# A minibinder against an Actinomycetes ketosteroid isomerase homolog

A lone tryptophan, on a strand near two arginines, marked the binding site on this ketosteroid isomerase homolog from Actinomycetes. The site also took in the target's N-terminus and first helix. All structures and binding effects here were computed, so they are plausible estimates rather than measurements.

Target sequence: MTTETEASVRELIELHERWFAAAENKDVEASMEPISADIISYEHVSPLQFTALDDIRKECQRGFEQELDDFTWTVPDLRVIVREDLGVAWGLNRMASRRPDGTERVTWSRGTRIFRKVDGKWLMVHQHVSFPFEPETGAAALALAP

Starting binder, 91 residues: SNLSEEQLKAVKKAIIDLAKEEGMIKEGKALYDFLKGGAVTAKSLEETEELLEQAAEKTGISKEEIFDALSEDPEEMEDFLEELKEILKNQ

Changes were always made in the binder, and each mutant was built on and compared with the reference, the best design up to that point.

## 1. F34R and A39Y

Phe34, in binder helix 2, packed on target Met1 and Glu6, while Ala39, in the following loop, lay against target Arg79, Ile81 and Trp90. The binder bearing both changes was predicted to engage the target more tightly, and became the reference.

Tyr39 kept alanine's partners and added a hydrogen bond to Arg79. Arg34 packed on Glu6 and bonded to its backbone. Either polar addition may have helped, although binder Ser71 lost its bond to target Met1.

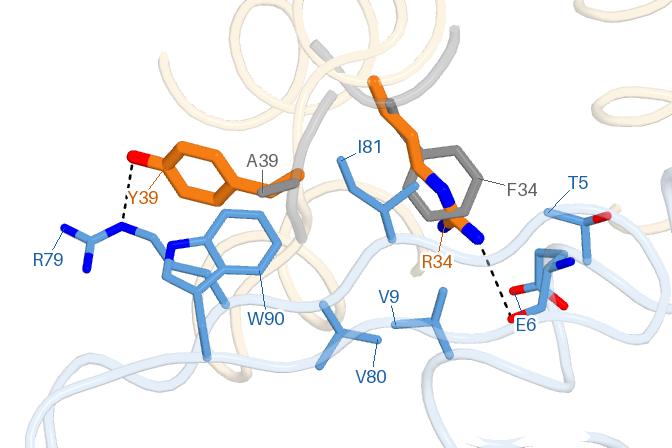
A39Y and F34R near target Glu6, Arg79, Ile81 and Trp90, with old side chains gray, new ones orange and target residues blue. Throughout, dashed lines are the polar contacts of just the one model drawn; some don't hold up in repeat predictions, and the text doesn't count them.

## 2. R34K, Y39R and L45F

Arg34 held target Glu6, Tyr39 bonded to target Arg79, and Leu45, in binder helix 3, packed on target Arg10. When these changes were introduced, the predicted complex was much weaker.

No reliable binding mode emerged. Placing an arginine beside Arg79 may have caused repulsion, but the other changes could also have contributed.

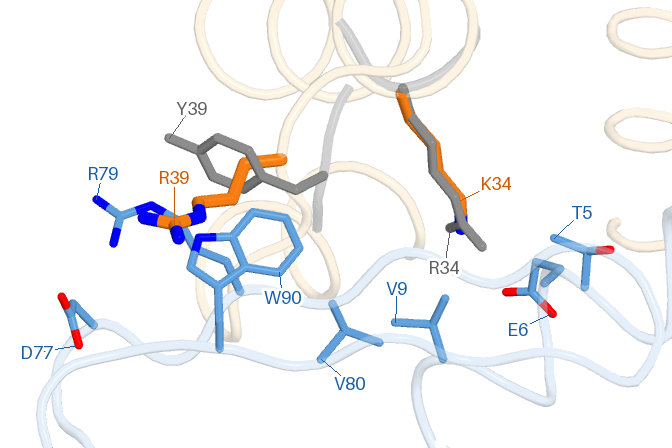
Y39R and R34K overlaid on the reference pose, near target Glu6, Arg79 and Trp90.

## 3. Y39M and E46T

Tyr39 rested on target Arg79, Ile81 and Trp90, and Glu46 formed a salt bridge with target Arg10. The pair likely made a far looser binder.

Its placement was uncertain. Methionine lacks tyrosine's ring and hydroxyl, and threonine has no charge, so links to both arginines were presumably at risk.

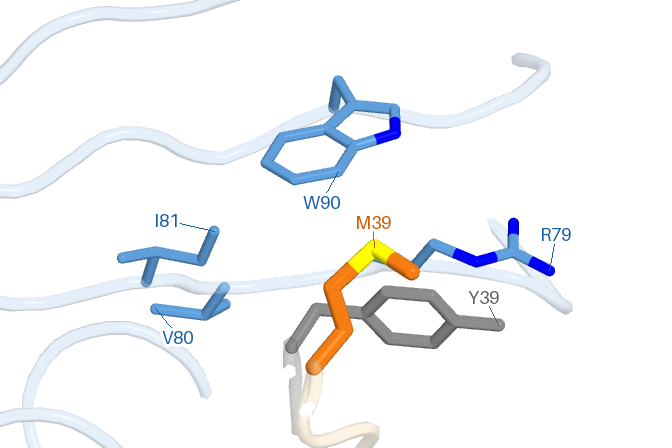
Y39M beside target Arg79, Ile81 and Trp90.

## 4. F67T and S71A

In binder helix 4, Phe67 packed on target Glu6 and Ser71 grazed target Thr2. This mutant was predicted to engage the target far more tightly, and both changes were carried forward.

Thr67 packed on Thr2, and Ala71 on target Met1 and Thr2. Binder Arg34 gained a salt bridge with Glu6 and contact with Met1, while binder Leu45 also reached Glu6. Smaller side chains may have let the target's N-terminal end settle closer.

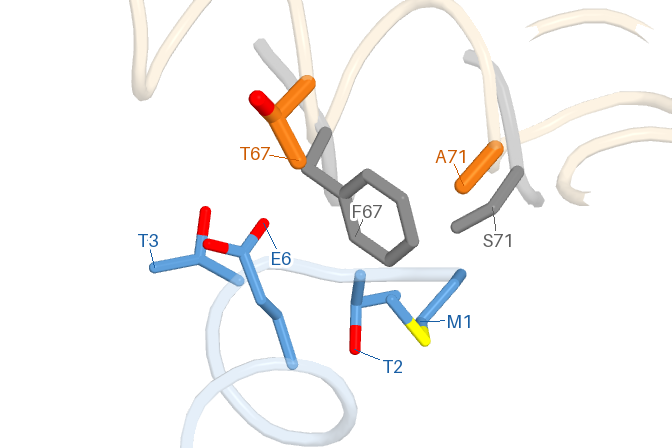
F67T and S71A beside target Met1, Thr2, Thr3 and Glu6.

## 5. Y39W, L45W and E64N

Tyr39 bonded to target Arg79, Leu45 packed on target Glu6 and Arg10, and Glu64 brushed target Thr3. With these changes, the computed complex was much weaker.

The binder found no dependable position, perhaps because the tryptophans were too bulky.

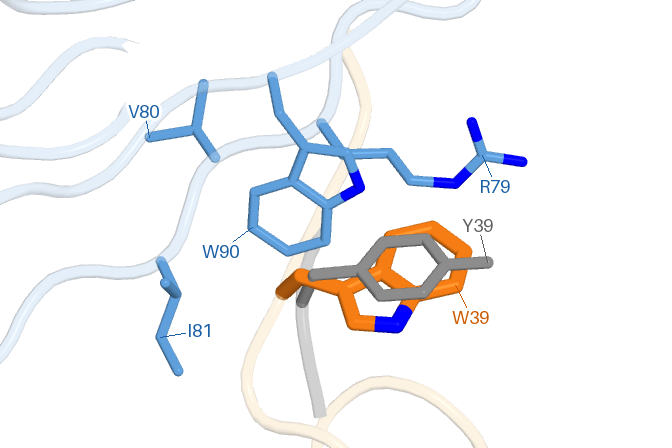
Y39W beside target Arg79, Ile81 and Trp90.

## 6. R34W, V40F and D68Q

Arg34 paired with target Glu6, and Asp68 bonded to the side chain and backbone of target Thr3. Val40 packed on target Met1 and Val9 and made a backbone hydrogen bond with target Val80. The changes likely loosened binding greatly.

Phe40 kept Val9 and the backbone bond, but neither Trp34 nor Gln68 held steady contact. Binder Gly37 and Tyr39 also lost their bonds to target Arg83 and Arg79. Losing so many polar links probably explained the drop.

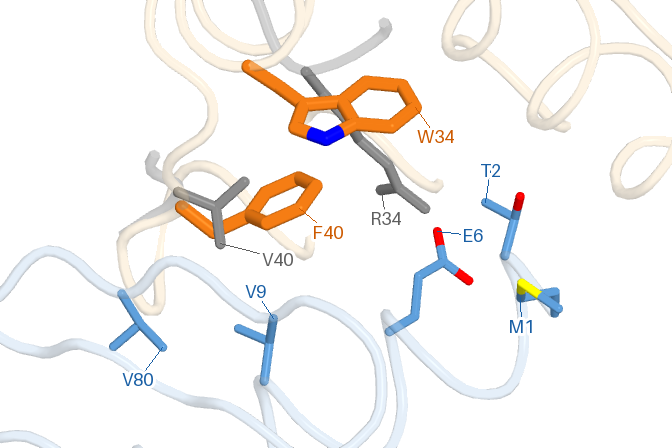
V40F and R34W near target Met1, Glu6, Val9 and Val80.

## 7. R34V and D68S

Arg34 supplied the salt bridge to target Glu6, and Asp68 gripped target Thr3. The binder bearing these changes was expected to hold the target far less tightly.

It could not be placed reliably. Valine cannot pair with a charge, and serine may have been too short to replace aspartate.

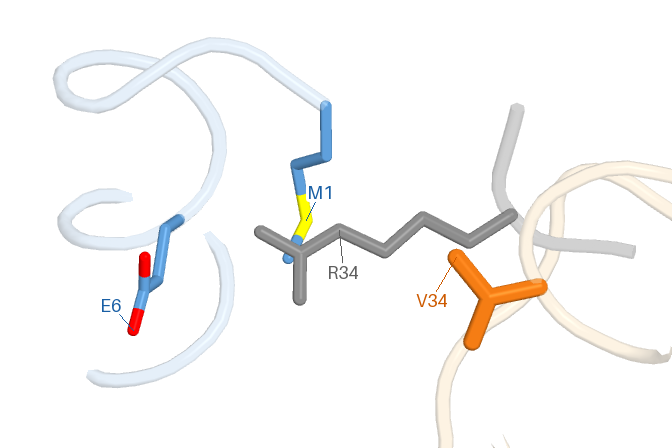
R34V near target Met1 and Glu6.

## 8. Y39F and T67V

Tyr39 bonded to target Arg79, and Thr67 packed on target Thr2. When both hydroxyls were removed, the modelled complex was much weaker.

Phe39 and Val67 kept the same packing partners, but the bond to Arg79 vanished. This pointed to the tyrosine hydroxyl, although T67V may have shared the blame.

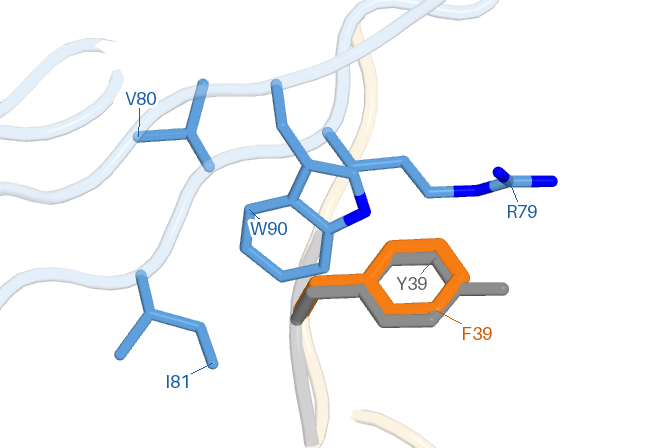
Y39F beside target Arg79, Ile81 and Trp90.

## 9. Y39K, E49M and A71V

Tyr39 lay on target Arg79, and Ala71 on target Met1 and Thr2. Glu49 formed a salt bridge with target Arg10, despite the like charge of target Glu6 nearby. The set likely made a far looser binder.

No convincing pose formed. Lysine may have repelled Arg79, while methionine could not sustain the salt bridge.

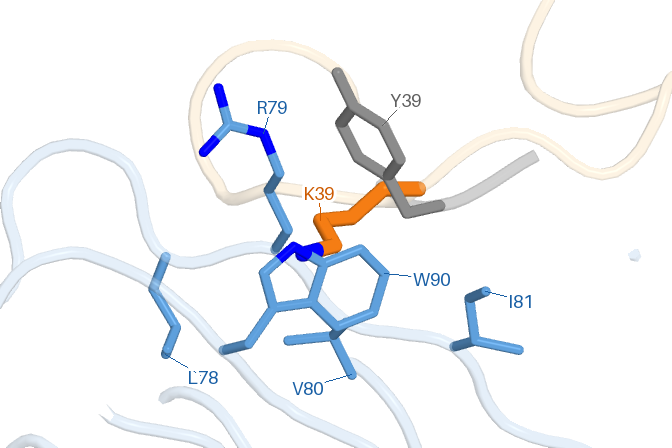
Y39K overlaid on the reference pose, near target Arg79, Ile81 and Trp90.

## 10. V40A, A42Q and L45D

Val40 packed on target Met1 and Val9, Ala42 on target Ile13, and Leu45 on target Glu6 and Arg10. This mutant was predicted to engage the target far less tightly.

Its position was unresolved. The changes plausibly stripped nonpolar cover from the target's helix and brought another negative charge near Glu6.

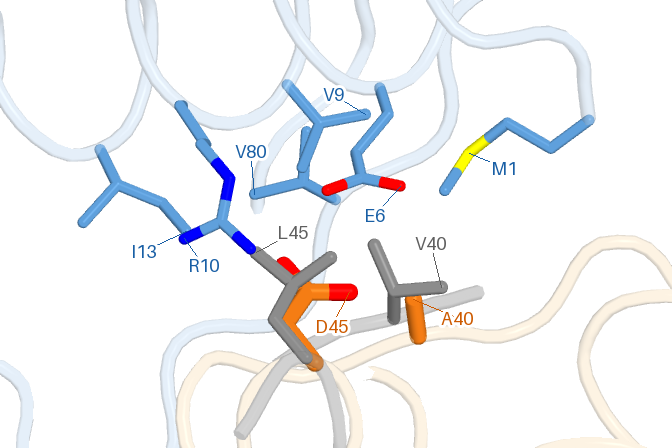
V40A and L45D overlaid on the reference pose, near target Glu6, Val9, Arg10 and Ile13.

## 11. G37L and T41G

In the binder's loop, the Gly37 backbone bonded to target Arg83, and Thr41 packed on target Arg79. With both changes, the predicted complex was much weaker.

No trustworthy arrangement appeared. Glycine permits unusual backbone angles, so removing one and adding another may have reshaped the loop.

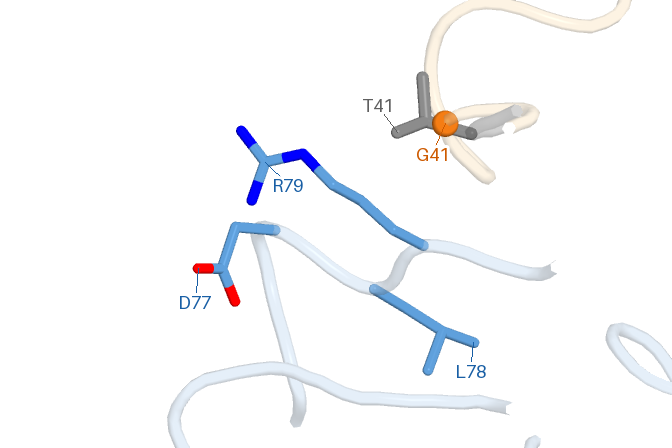
T41G near target Asp77, Leu78 and Arg79.

## 12. E64L, D68N and A71L

Glu64 skimmed target Thr3, Asp68 bonded to it, and Ala71 packed on target Met1 and Thr2. These changes likely made binding far looser.

Leu64 remained marginal, and Asn68 kept only the bond to the Thr3 side chain. Leu71 traded its packing for a backbone bond with Met1. The N-terminus seemed to fit aspartate and alanine better.

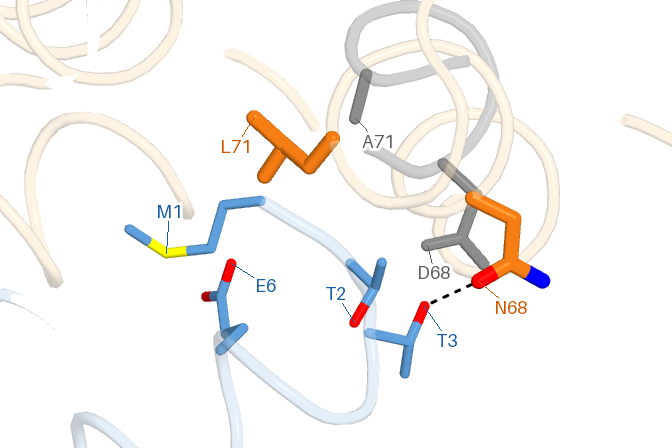
A71L and D68N beside target Met1, Thr2 and Thr3.

## 13. T41V and L45N

Thr41 leaned on target Arg79, and Leu45 on target Glu6 and Arg10. The binder bearing this pair was predicted to bind far less tightly.

Val41 only grazed target Leu78 and Arg79, and Asn45 shifted to target Ile13. Binder Ala42 gained a backbone bond with Leu78, but the links from binder Arg34, Gly37 and Asp68 to target Glu6, Arg83 and the Thr3 side chain broke. The binder appeared to have slid.

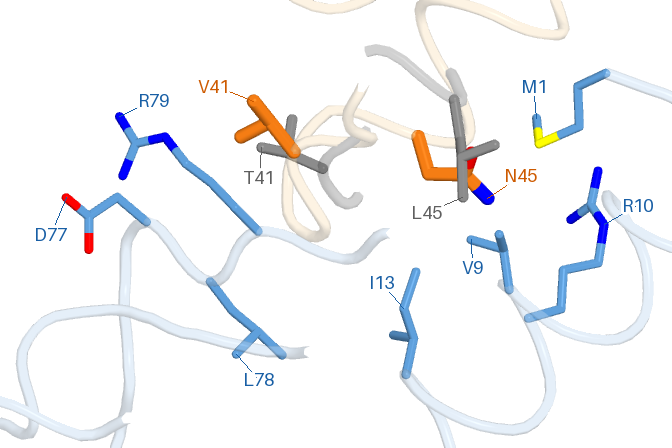
L45N and T41V near target Arg10, Ile13, Leu78 and Arg79.

## 14. T41E and D68N

Thr41 packed on target Arg79, and Asp68 held target Thr3. When these changes were introduced, the computed complex was much weaker.

Glu41 formed a salt bridge with Arg79 and binder Ala42 bonded to target Leu78, but Asn68 kept only the bond to the Thr3 backbone. Binder Tyr39 and Gly37 lost their bonds to target Arg79 and Arg83. The new charge pair may have competed with the tyrosine.

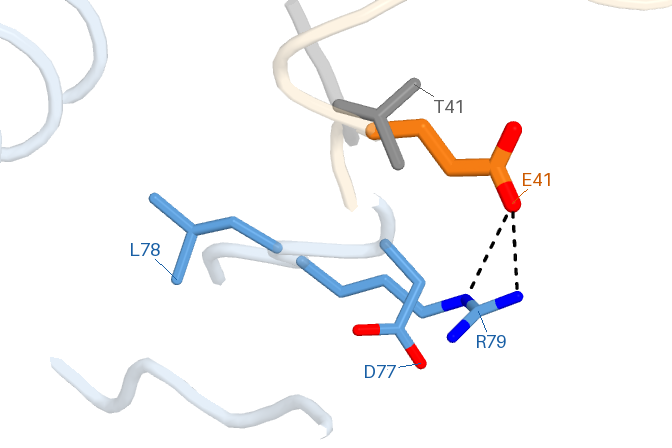
T41E near target Asp77, Leu78 and Arg79.

## 15. Y39L, L45V and E64K

Tyr39 covered target Arg79, Ile81 and Trp90, Leu45 met target Glu6 and Arg10, and Glu64 lightly touched target Thr3. The combination likely made a far looser binder.

No clear pose was found. Leucine could not bond to Arg79 as tyrosine had, and valine may have fallen short of the target's helix.

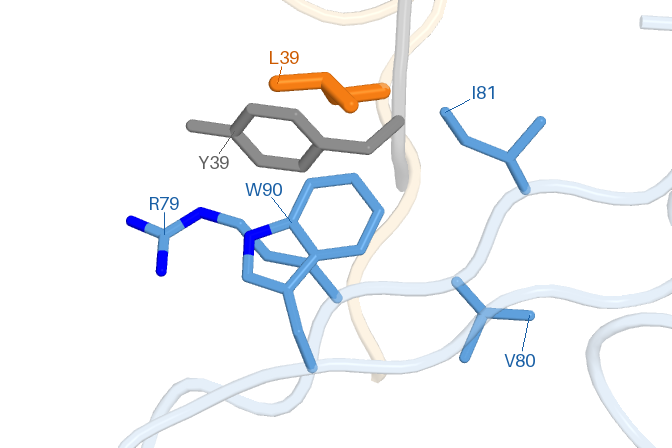
Y39L beside target Arg79, Ile81 and Trp90.

## 16. A19V, G28A and D73E

Ala19 in binder helix 1, Gly28 in helix 2 and Asp73 in a loop had no steady target contact. This mutant was predicted to engage the target more tightly, and became the reference.

The new residues also stayed clear of the target, so contacts did not explain the gain. Alanine favors helices more than glycine does and may have steadied the fold.

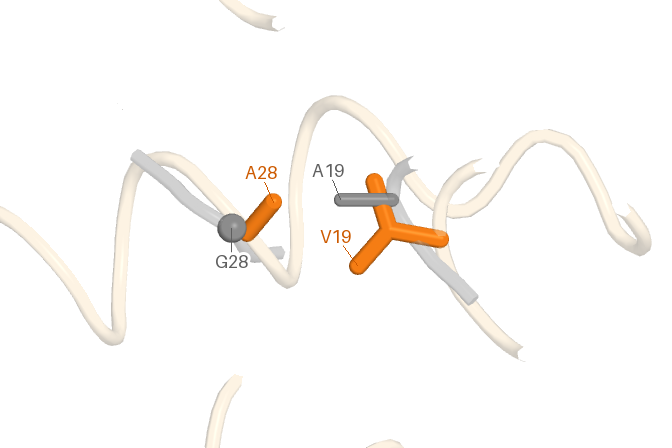
A19V and G28A, with no target residue near enough to draw.

## 17. L45I and E64T

Leu45 packed on target Glu6 and Arg10, and in this reference the Glu64 backbone bonded to target Thr3. With both changes, the predicted complex was weaker.

Ile45 kept Glu6 but exchanged Arg10 for target Val9, and Thr64 merely packed on Thr3. Either the altered packing or the lost bond could have been responsible.

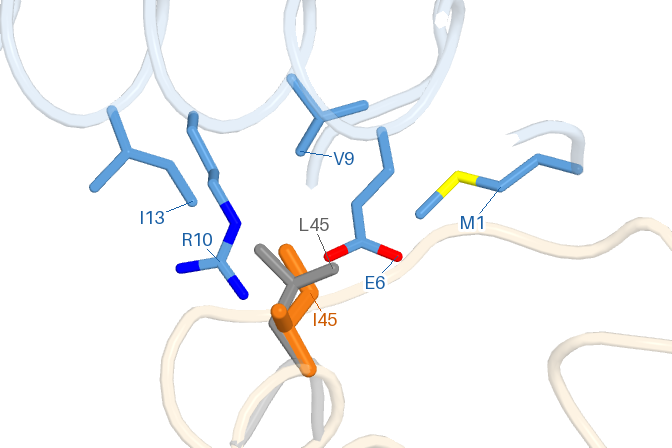
L45I near target Glu6, Val9 and Arg10.

## The best design

Mutant 16 was the best overall and was predicted to bind far better than the start, with a confidently modelled interface. It carried A19V, G28A, F34R, A39Y, F67T, S71A and D73E.

Final sequence: SNLSEEQLKAVKKAIIDLVKEEGMIKEAKALYDRLKGGYVTAKSLEETEELLEQAAEKTGISKEEITDALAEEPEEMEDFLEELKEILKNQ

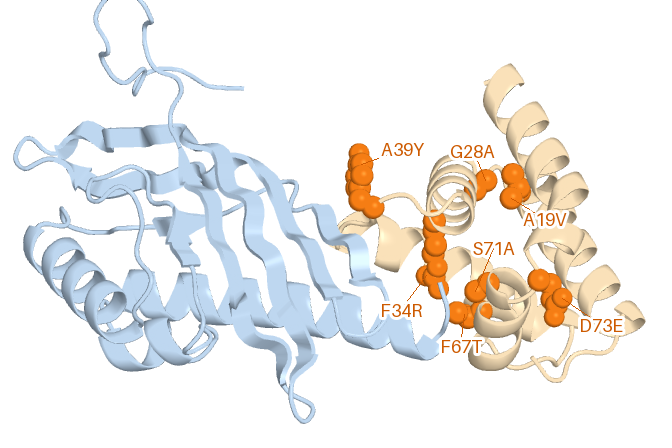
The final complex, with the target pale blue, the binder pale orange and side chains that differ from the start shown as orange spheres.

## What the target wants

Along the target's strands, the predictions favored binder Tyr39, packed on Arg79, Ile81 and Trp90 and hydrogen bonded to Arg79. They also favored keeping the loop around it, with Gly37 and Val40 bonding through their backbones to target Arg83 and Val80, and Thr41 resting on Arg79.

On the target's helix, they favored complementary charges, binder Arg34 for Glu6 and binder Glu49 for Arg10, with nonpolar packing from Val40 and Leu45. At the target's N-terminus, they favored binder Asp68 bonding to Thr3, flanked by the small Thr67 and Ala71.

The predictions argued against replacing Tyr39, Leu45 or Asp68, even with close relatives, against bulk at binder positions 67 and 71, and against adding a salt bridge at the cost of existing hydrogen bonds. Every mutant combined changes, so these preferences for single positions remained inferences.